# Redesigning a nanobody against an esterase

The target is an esterase, an enzyme that hydrolyzes ester bonds, and the sequence here may cover just one domain of it. The site combines a helix, a stretch of strand and neighboring loops, offering both hydrophobic side chains and backbone groups that can take hydrogen bonds.

Target sequence: MQVVQKFLWNDRFVTVAMPVGYDEQNPKPFKTVIVQDGDYIFNKLIEDKPRNIMYVGIEPVDRNREYTPWEEKVDQAHYAGNANQYLDMLEFELIPFLKEHYHIFDEAEYLAIGGGSFGALVSLYALLTRPHLFGSYILMSASMWYPNFLDFIKNSKSIEYPRHIYWYVVSKTG

Starting nanobody: EVQLVESGGGLVQAGGSLRLSCVASGIDDDFLIAAWYRQPPGNERDWVATILADSVFYADSVKGRFTVSRDNAKNTLYLQMNSLEPEDTATYYCWDFVRLIWGQGTLVTVSS

Predicted structure:
């Protein structure tokens, strides 16, 4: 069973599930997966399977603001489009915090980002806007309908980094 | 109605090559975001490669041996598979992330 710690950080809860055999004095290399919607999706990921992976669940302060790339109004919903600021917080605040306090390995080959729906949208946005940061992407039913997002992808620059994209979709076994 | 149809699978000797095709029927749009997956017998469906606009990303197990390309004039996505190994035996599926549809799959069997 992985050891789990939950704490308040930067006005939101962060939950860390420690890798199996974690030894901060002499750490064996491990991957770190930063997961959006840290309370919901995190529970599905940390089943009773021992793993040499650190899972970091981060709860949003405001999902409609932090997980969307630009401002949009769709029907009665308003999306403020602060994903750039959110990803800056991950890159320049959260990851350095994890390195200092949890001794994570922060080269791209050891870092993954993921989530579901809008959490997958902001994770994919990270690939498109800061492709140097995460080596792996875990995308669960990404919200590809977000206005103008497909056009953004079409106009994006070629990504020359080798990256791993684990894209999960709803599948019907029948 | 829109459908994806994979073809080009078959029996091949280890070290051989195959080219898989995925043709989108009933539409005139290009593939923007699409992927190849494979399901080995008795196993889960594994990611093989993704084309995202002009970028292509590969699983480590196929990098250097497999190449994804597309032909917009034919609404076709390709998977060129070289240096095939018995571990590449699987049903290969095409997925379109814009239309959210799967193809029916094409079986590749690599014999030693």
């Amino acid at each position: 069973m992985q050891v789990v710690q939950k704490f308040l950080w930067n006005d939101r809860f962060v939950t860390v599930a420690m890798p199996v055999g974690y030894d901060e004095q002499n750490p064996k290399p491990f991957k770190t997966v930063i997961v959006q919607d840290g309370d919901y999706i995190f529970n599905k990921l940390i089943e009773d399977k021992p793993r040499n992976i650190m899972y970091v669940g981060i709860e949003p302060v405001d999902r409609n603001r932090e997980y969307t790339p630009w401002e949009e109004k769709v029907d009665q919903a308003h999306y403020a489009g602060n994903a750039n600021q959110y990803l800056d917080m991950l890159e320049f605040e959260l990851i350095p915090f994890l390195k200092e306090h949890y001794h994570i390995f922060d080269e791209a080959e050891y870092l993954a980002i993921g989530g579901g729906s809008f959490g997958a949208l902001v994770s994919l946005y990270a690939l498109l806007t800061r492709p140097h940061l995460f080596g792996s992407y875990i995308l669960m039913s990404a919200s590809m309908w977000y206005p103008n997002f497909l056009d953004f992808i079409k106009n994006s620059k070629s990504i020359e980094y080798p990256r791993h994209i684990y894209w999960y979709v709803v599948s019907k076994t029948g | 109605e829109v459908q994806l149809v994979e073809s080009g699978g078959g029996l091949v000797q280890a070290g051989g090559s195959l080219r898989l095709s995925c043709v989108a029927s009933g539409i005139d749009d290009d593939f923007l975001i699409a992927a190849w997956y494979r399901q080995p017998p008795g196993n889960e469906r594994d990611w093989v490669a993704t084309i995202l606009a002009d970028s292509v990303f590969y699983a480590d197990s196929v990098k250097g041996r497999f190449t994804v390309s597309r032909d917009n004039a034919k609404n076709t996505l390709y998977l060129q598979m070289n240096s095939l190994e018995p571990e590449d035996t699987a049903t290969y599926y095409c997925w379109d992330f814009v239309r959210l549809i799967w193809g029916q799959g094409t079986l590749v069997t690599v014999s030693s």

Every structure and outcome here is computed, and none is measured. Numbering runs sequentially along each chain and follows no antibody scheme.

In the starting model, the nanobody uses all three of its binding loops, or CDRs. CDR1 lies on the target helix carrying Leu150, Ile153 and Lys154, CDR2 stretches from that helix to target Ile159 and Ile165, and CDR3 meets target Leu150, Trp167 and Val169. The framework lines up along the target's His164 to Trp167 strand. Each step applies a few script-chosen swaps to the reference, meaning the best design so far.

1. Would L52D+F97V hurt how this nanobody sticks to the target? Yes, it is predicted to hurt badly. In the reference, CDR2's Leu52 rests on target Ile153, while CDR3's Phe97 covers target Trp167 and Val169. The variant has no reliable pose. A charge against a hydrophobic side chain and the loss of a broad ring are both plausible causes.

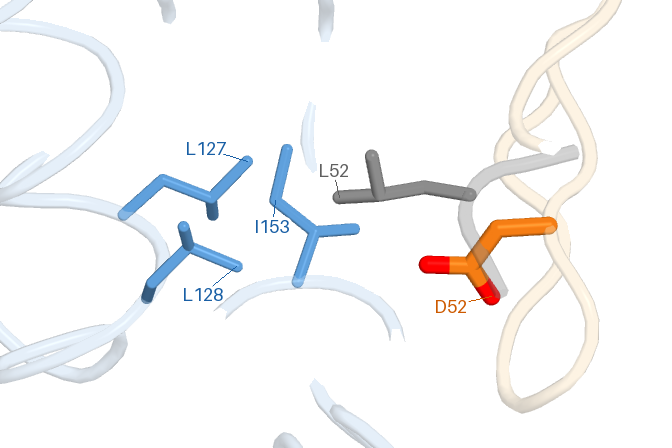
L52D laid onto the reference pose near target Leu127, Leu128 and Ile153, with the old side chain gray, the new one orange and target residues blue. The close-ups each come from a single predicted structure, whose polar contacts are dashed; a bond that most other predictions lack is treated as absent in the text.

2. Where does F57L+W95K stand relative to the reference? Far behind it in predicted binding. CDR2's Phe57 lies across target Ile159, Arg163 and Ile165, and CDR3's Trp95 touches target Val169. With a smaller leucine and a charged lysine, the nanobody cannot be placed with confidence, perhaps because too much nonpolar surface is gone.

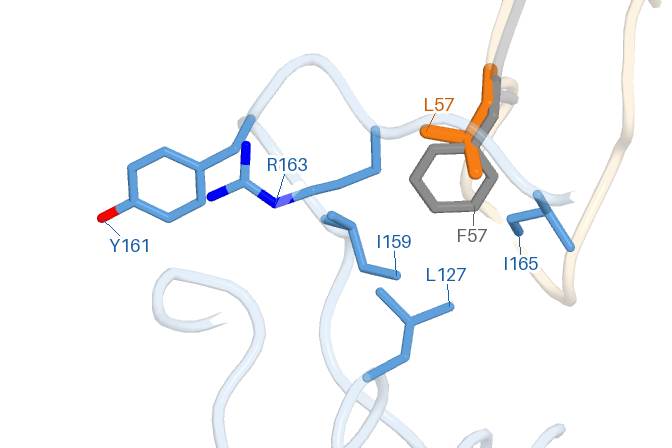
F57L beside target Ile159, Arg163 and Ile165.

3. Does I33R+F57V improve binding, or is it a liability? It is modelled as a serious liability. CDR1's Ile33 sits against target Ile153 and Trp167, a likely awkward home for arginine's charge, and valine has much less reach than the binder's Phe57. No dependable complex emerges to show which matters more.

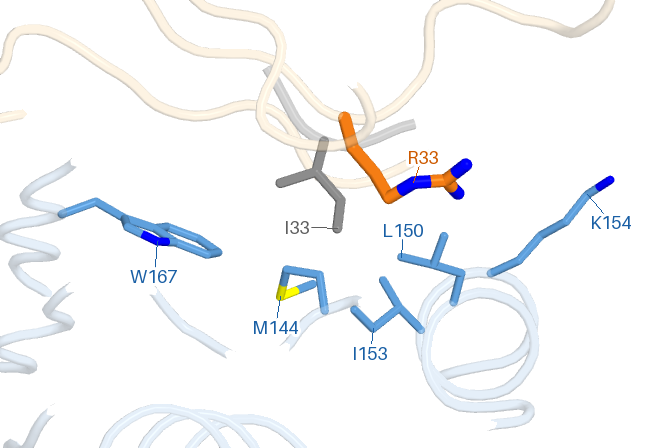
I33R laid onto the reference pose near target Met144, Ile153 and Trp167.

4. Would S55V+F57L bind less well than the reference? Yes, far less well, the prediction says, and its position is uncertain. CDR2's Ser55 hydrogen-bonds to the backbone of target Ile159. Valine has no hydroxyl to offer that loop, and the binder also gives up its ring at 57, so either swap could be responsible.

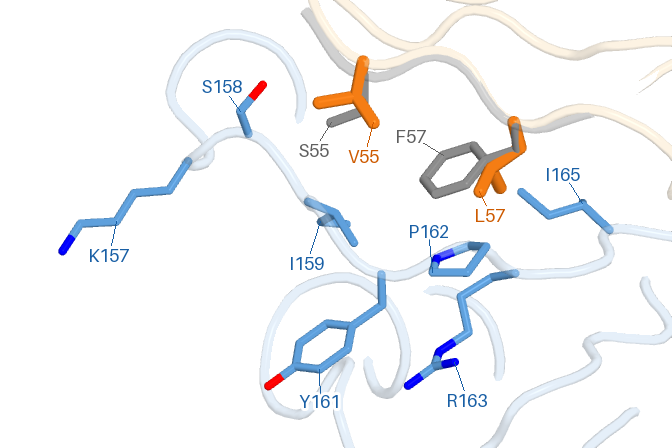
S55V+F57L laid onto the reference pose near target Ser158, Ile159 and Ile165.

5. Does F31L+A53N raise binding? It does, by prediction, and the variant becomes the reference. CDR2's Ala53 only leans on target Ile153. Asn53 lies against both Ile153 and Lys154 and hydrogen-bonds to their backbone, a job its amide suits. Binder position 31, in CDR1, has no lasting contact before or after, and framework Trp102 lets go of target Val169. Asn53 looks the likelier contributor, though the swaps are not tested apart.

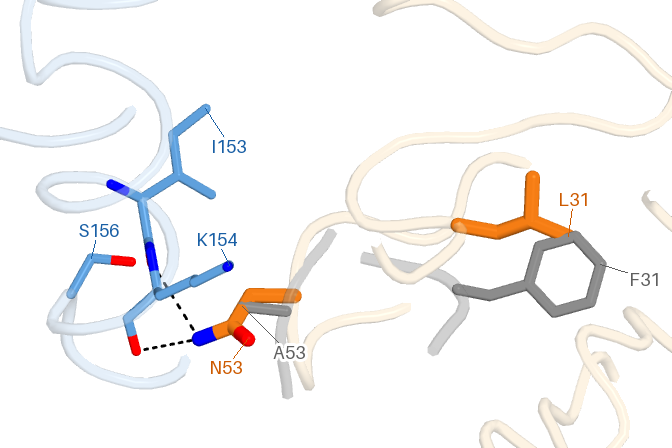
F31L+A53N with target Ile153, Lys154 and Ser156.

6. How does D29N+L52S+S55A stack up against the reference? Its computed binding falls far behind, with no trustworthy pose. CDR1's Asp29 has no regular partner on the target, so suspicion falls on CDR2. Serine probably cannot cover target Ile153 as Leu52 does, and alanine lacks the hydroxyl that Ser55 presents to the backbone of target Ile159.

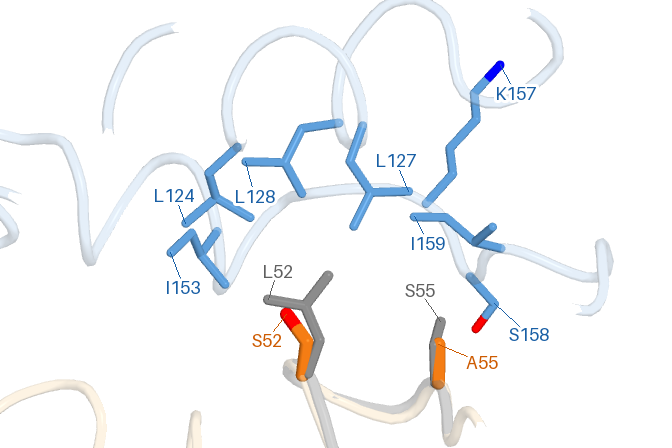
L52S+S55A laid onto the reference pose near target Leu127, Ile153 and Ile159.

7. Would S55W+F57Y hurt the nanobody's grip? Yes, a large loss is predicted. A bulky tryptophan replaces the small serine bonded to target Ile159, and the ring lying on target Ile159, Arg163 and Ile165 gains a hydroxyl. Crowding along this loop is a reasonable guess, but the model settles on no clear arrangement.

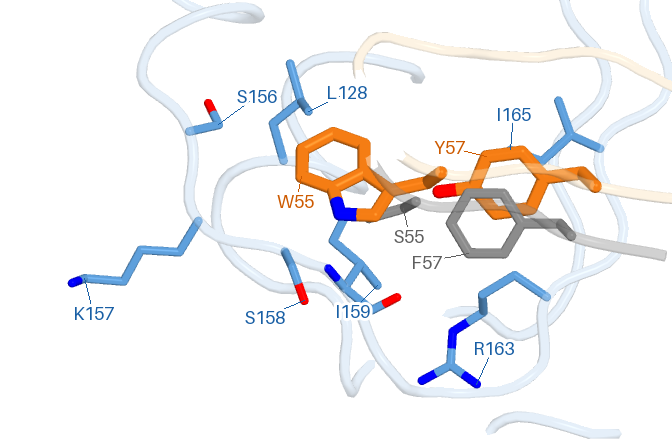
S55W+F57Y beside target Ser158, Ile159, Arg163 and Ile165.

8. Where does N53S+D54G+A59I stand against the reference? Far behind in predicted binding. In CDR2, Ser53 keeps the backbone bonds to target Ile153 and Lys154 but stops packing against Lys154. Gly54 grazes target Ser158 as Asp54 does, and Ile59 loses alanine's faint touch on target His164. In the framework, Tyr37 stops packing against target Trp167, while Trp102 regains target Val169. These modest changes do not explain so large a drop.

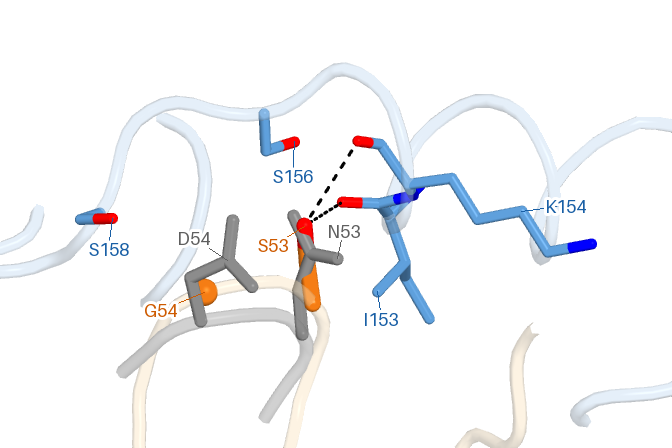
N53S+D54G beside target Ile153, Lys154 and Ser158.

9. Is I33L+N53R an improvement or a liability? A heavy liability, according to the model, which finds no convincing pose. The binder's Ile33 only brushes target Leu124 and Met144 in this reference, whereas Asn53 bonds to the target helix. A long, positive arginine may fail to reproduce those bonds and may be repelled by target Lys154.

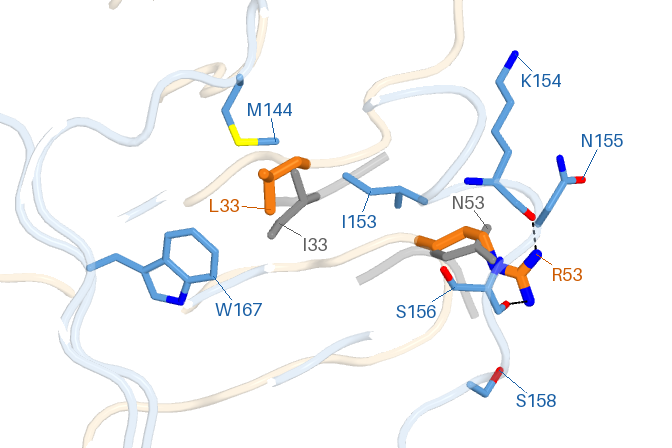
I33L+N53R with target Met144, Ile153 and Lys154.

10. Would D29Y+V98I+L100E bind less well than the reference? No, it is expected to bind better, and all three swaps carry forward. In CDR3, Glu100 keeps leucine's contact with target Ser141 and adds a hydrogen bond, plausibly a better match for a polar loop residue. Ile98 stays on target Leu150 but drops valine's contact with Met144. Binder position 29 still has no steady partner, and framework Tyr37 loses its packing against target Trp167. The new bond may explain the gain, but its effect is not isolated.

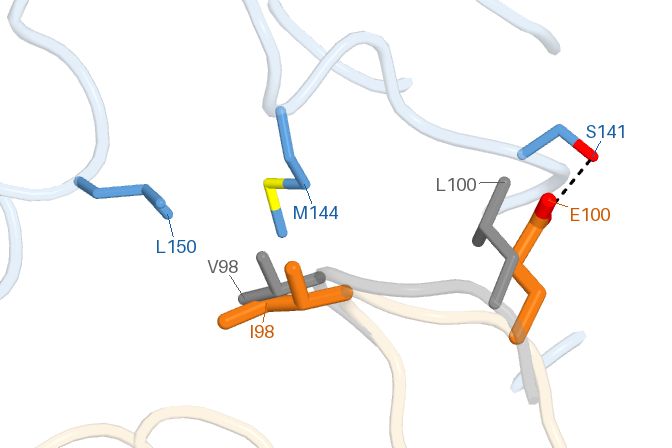
V98I+L100E beside target Ser141, Met144 and Leu150.

11. Does F57E+W95M raise binding? It doesn't; it lowers predicted binding. The nanobody shifts, and Glu57 trades phenylalanine's packing on target Ile159, Arg163 and Ile165 for hydrogen bonds to His164 and the Ile165 backbone. Binder position 95 moves from target Trp167 to Val169. Some packing appears elsewhere, but framework Tyr37 and Trp47 lose their bonds to the target strand's backbone. The new contacts apparently do not repay what is lost.

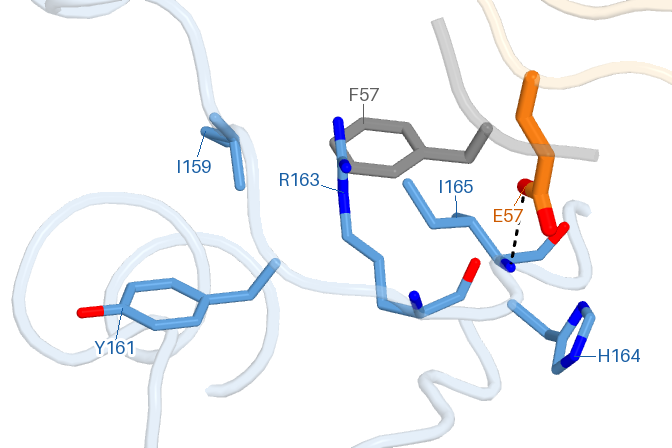
F57E beside target Ile159, His164 and Ile165.

12. How does N53E+S55W compare with the reference? It trails by a wide margin in modelled binding and has no well-defined pose. Both original CDR2 residues bond to target backbone, Asn53 at Ile153 and Lys154 and Ser55 at Ile159. Glutamate's charged side chain cannot donate a hydrogen bond, and tryptophan is probably too large to stand in for serine.

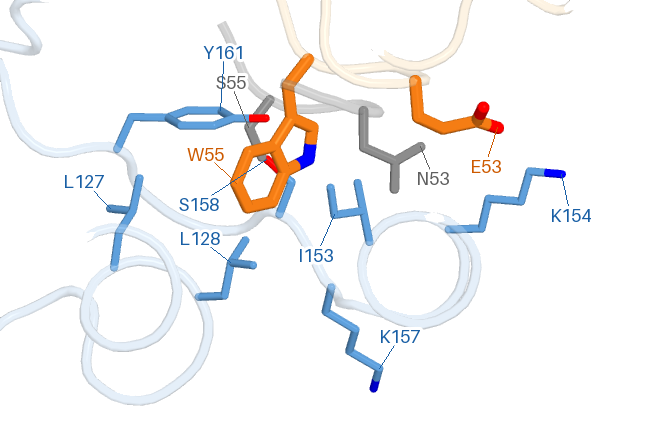
N53E+S55W near target Ile153, Lys154 and Ser158.

13. Would L52I+D54S+F57L hurt how the nanobody sticks? Yes, it is predicted to hurt a great deal. The binder's Leu52 presses on target Leu127 and Ile153, while Ile52 merely skims them and their neighbors. Leu57 keeps target Ile159 and Ile165 but misses Arg163, and position 54 still grazes target Ser158. Binder Thr50 also loses its bond to the target's Ile165 backbone, and Trp95 slips from target Trp167 to Val169. Shape seems to matter here, beyond simply being hydrophobic.

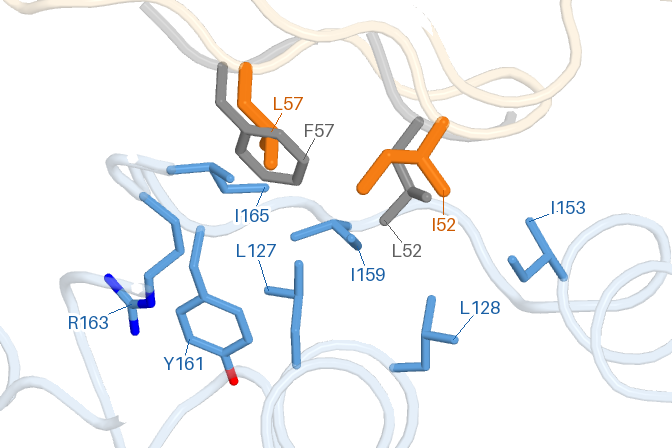
L52I+F57L with target Leu127, Ile153, Ile159 and Arg163.

14. Where does T50Y+L52M+N53T stand relative to the reference? Its predicted binding is far behind, and its placement is unresolved. CDR2's Thr50 nestles against target Ile165 and bonds to its backbone, where tyrosine may not fit. The other swaps could also disturb Leu52's packing on target Leu127 and Ile153, and Asn53's bonds to the target helix.

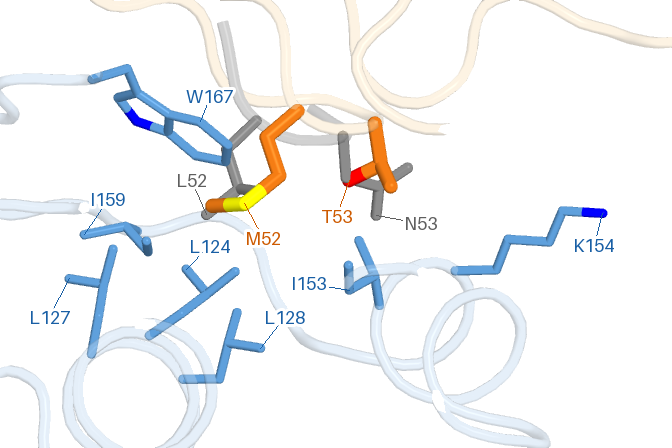
L52M+N53T near target Leu127, Ile153 and Lys154.

15. Does L52Q+S55N help binding, or is it a liability? It is computed to be a major liability. Glutamine brings a polar amide to the greasy target pair Leu127 and Ile153. Asparagine can form hydrogen bonds, but may be too long to copy Ser55's bond to target Ile159. Without a credible pose, both explanations remain guesses.

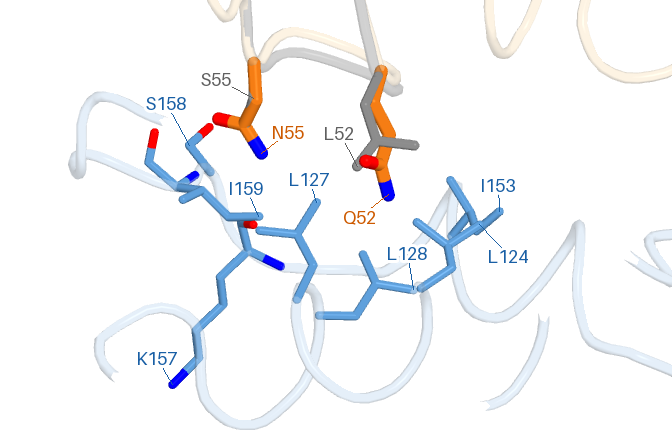
L52Q+S55N laid onto the reference pose near target Leu127, Ile153 and Ile159.

16. Would I33F+A34M bind less well than the reference? No, it is predicted to bind better, and it takes over as the reference. In CDR1, Ile33 touches target Met144 and Ile153, whereas Phe33 reaches Leu124, Leu139, Met144 and Ile165. The ring appears to fill a hydrophobic hollow that isoleucine only borders. Binder position 34 makes no consistent contact either way, though an indirect contribution from Met34 is possible.

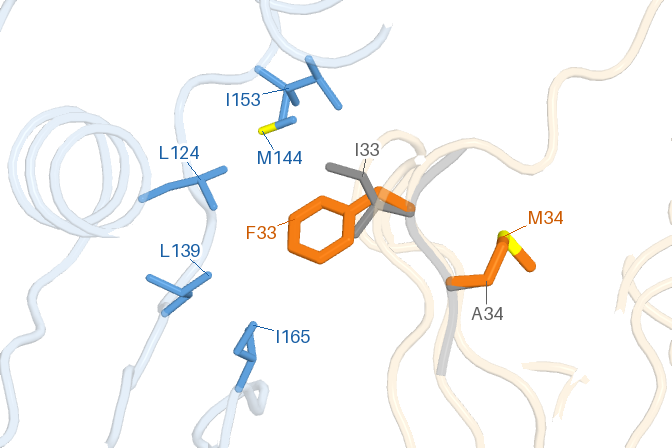
I33F+A34M with target Leu124, Leu139, Met144 and Ile165.

17. Does N53L+F97L raise binding? It doesn't; predicted binding falls sharply, and no pose stands out. The binder's Asn53 now bonds to the backbone of target Ile153, Lys154 and Ser156, which leucine's similarly sized side chain cannot do. Removing the Phe97 ring from target Tyr166 and Trp167 may add to the cost.

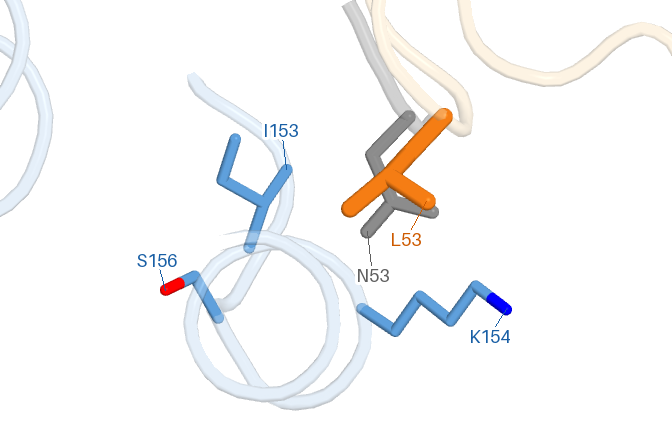
N53L beside target Ile153, Lys154 and Ser156.

18. How does F33V+E100D stack up against the reference? Far behind it in predicted binding. The binder's Val33 touches only target Ile153, leaving the hollow around Leu124, Leu139, Met144 and Ile165. Asp100, a carbon shorter than glutamate, loses the bond to target Ser141 and just brushes Lys172. Both side chains seem too short to do their predecessors' jobs.

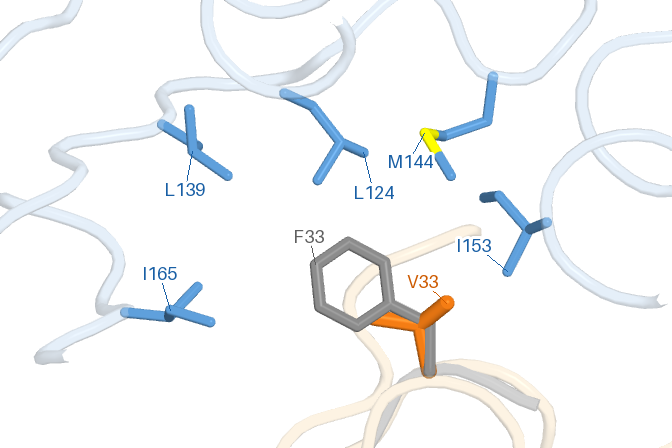
F33V with target Leu124, Leu139, Met144, Ile153 and Ile165.

The best design is the one from step 16, carrying D29Y+F31L+I33F+A34M+A53N+V98I+L100E. It is predicted to bind far better than the starting nanobody, and its interface is modelled with confidence.

Final nanobody: EVQLVESGGGLVQAGGSLRLSCVASGIDYDLLFMAWYRQPPGNERDWVATILNDSVFYADSVKGRFTVSRDNAKNTLYLQMNSLEPEDTATYYCWDFIREIWGQGTLVTVSS

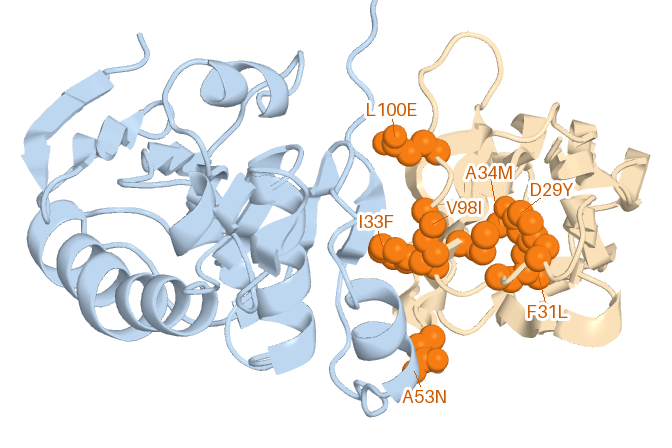
The final complex, with the target pale blue, the nanobody pale orange and side chains that differ from the start as orange spheres.

So what does this target want? Since every step combines swaps, preferences at single positions are inferences. The predictions favor well-shaped hydrophobic side chains on the binder: Phe33 in the hollow by target Leu124 and Met144, Leu52 on target Ile153, and Phe57 across target Ile159, Arg163 and Ile165. Binder Trp95 and Phe97 cover target Trp167, while Leu32 and Ile98 meet target Leu150.

Around that core, they favor polar groups with suitable reach. Binder Thr50, Asn53 and Ser55 bond to target backbone, Glu100 reaches target Ser141, and Asp30 forms a salt bridge with target Lys154. Framework Tyr37, Trp47 and Asp60 hold the target strand.

The predictions disfavor designs that shrink the binder's aromatic contacts, put polar residues at 52, or replace Asn53 or Ser55. Even conservative swaps such as L52I, F57Y and E100D appear only in variants with much weaker predicted binding, so length and shape deserve as much attention here as chemical class.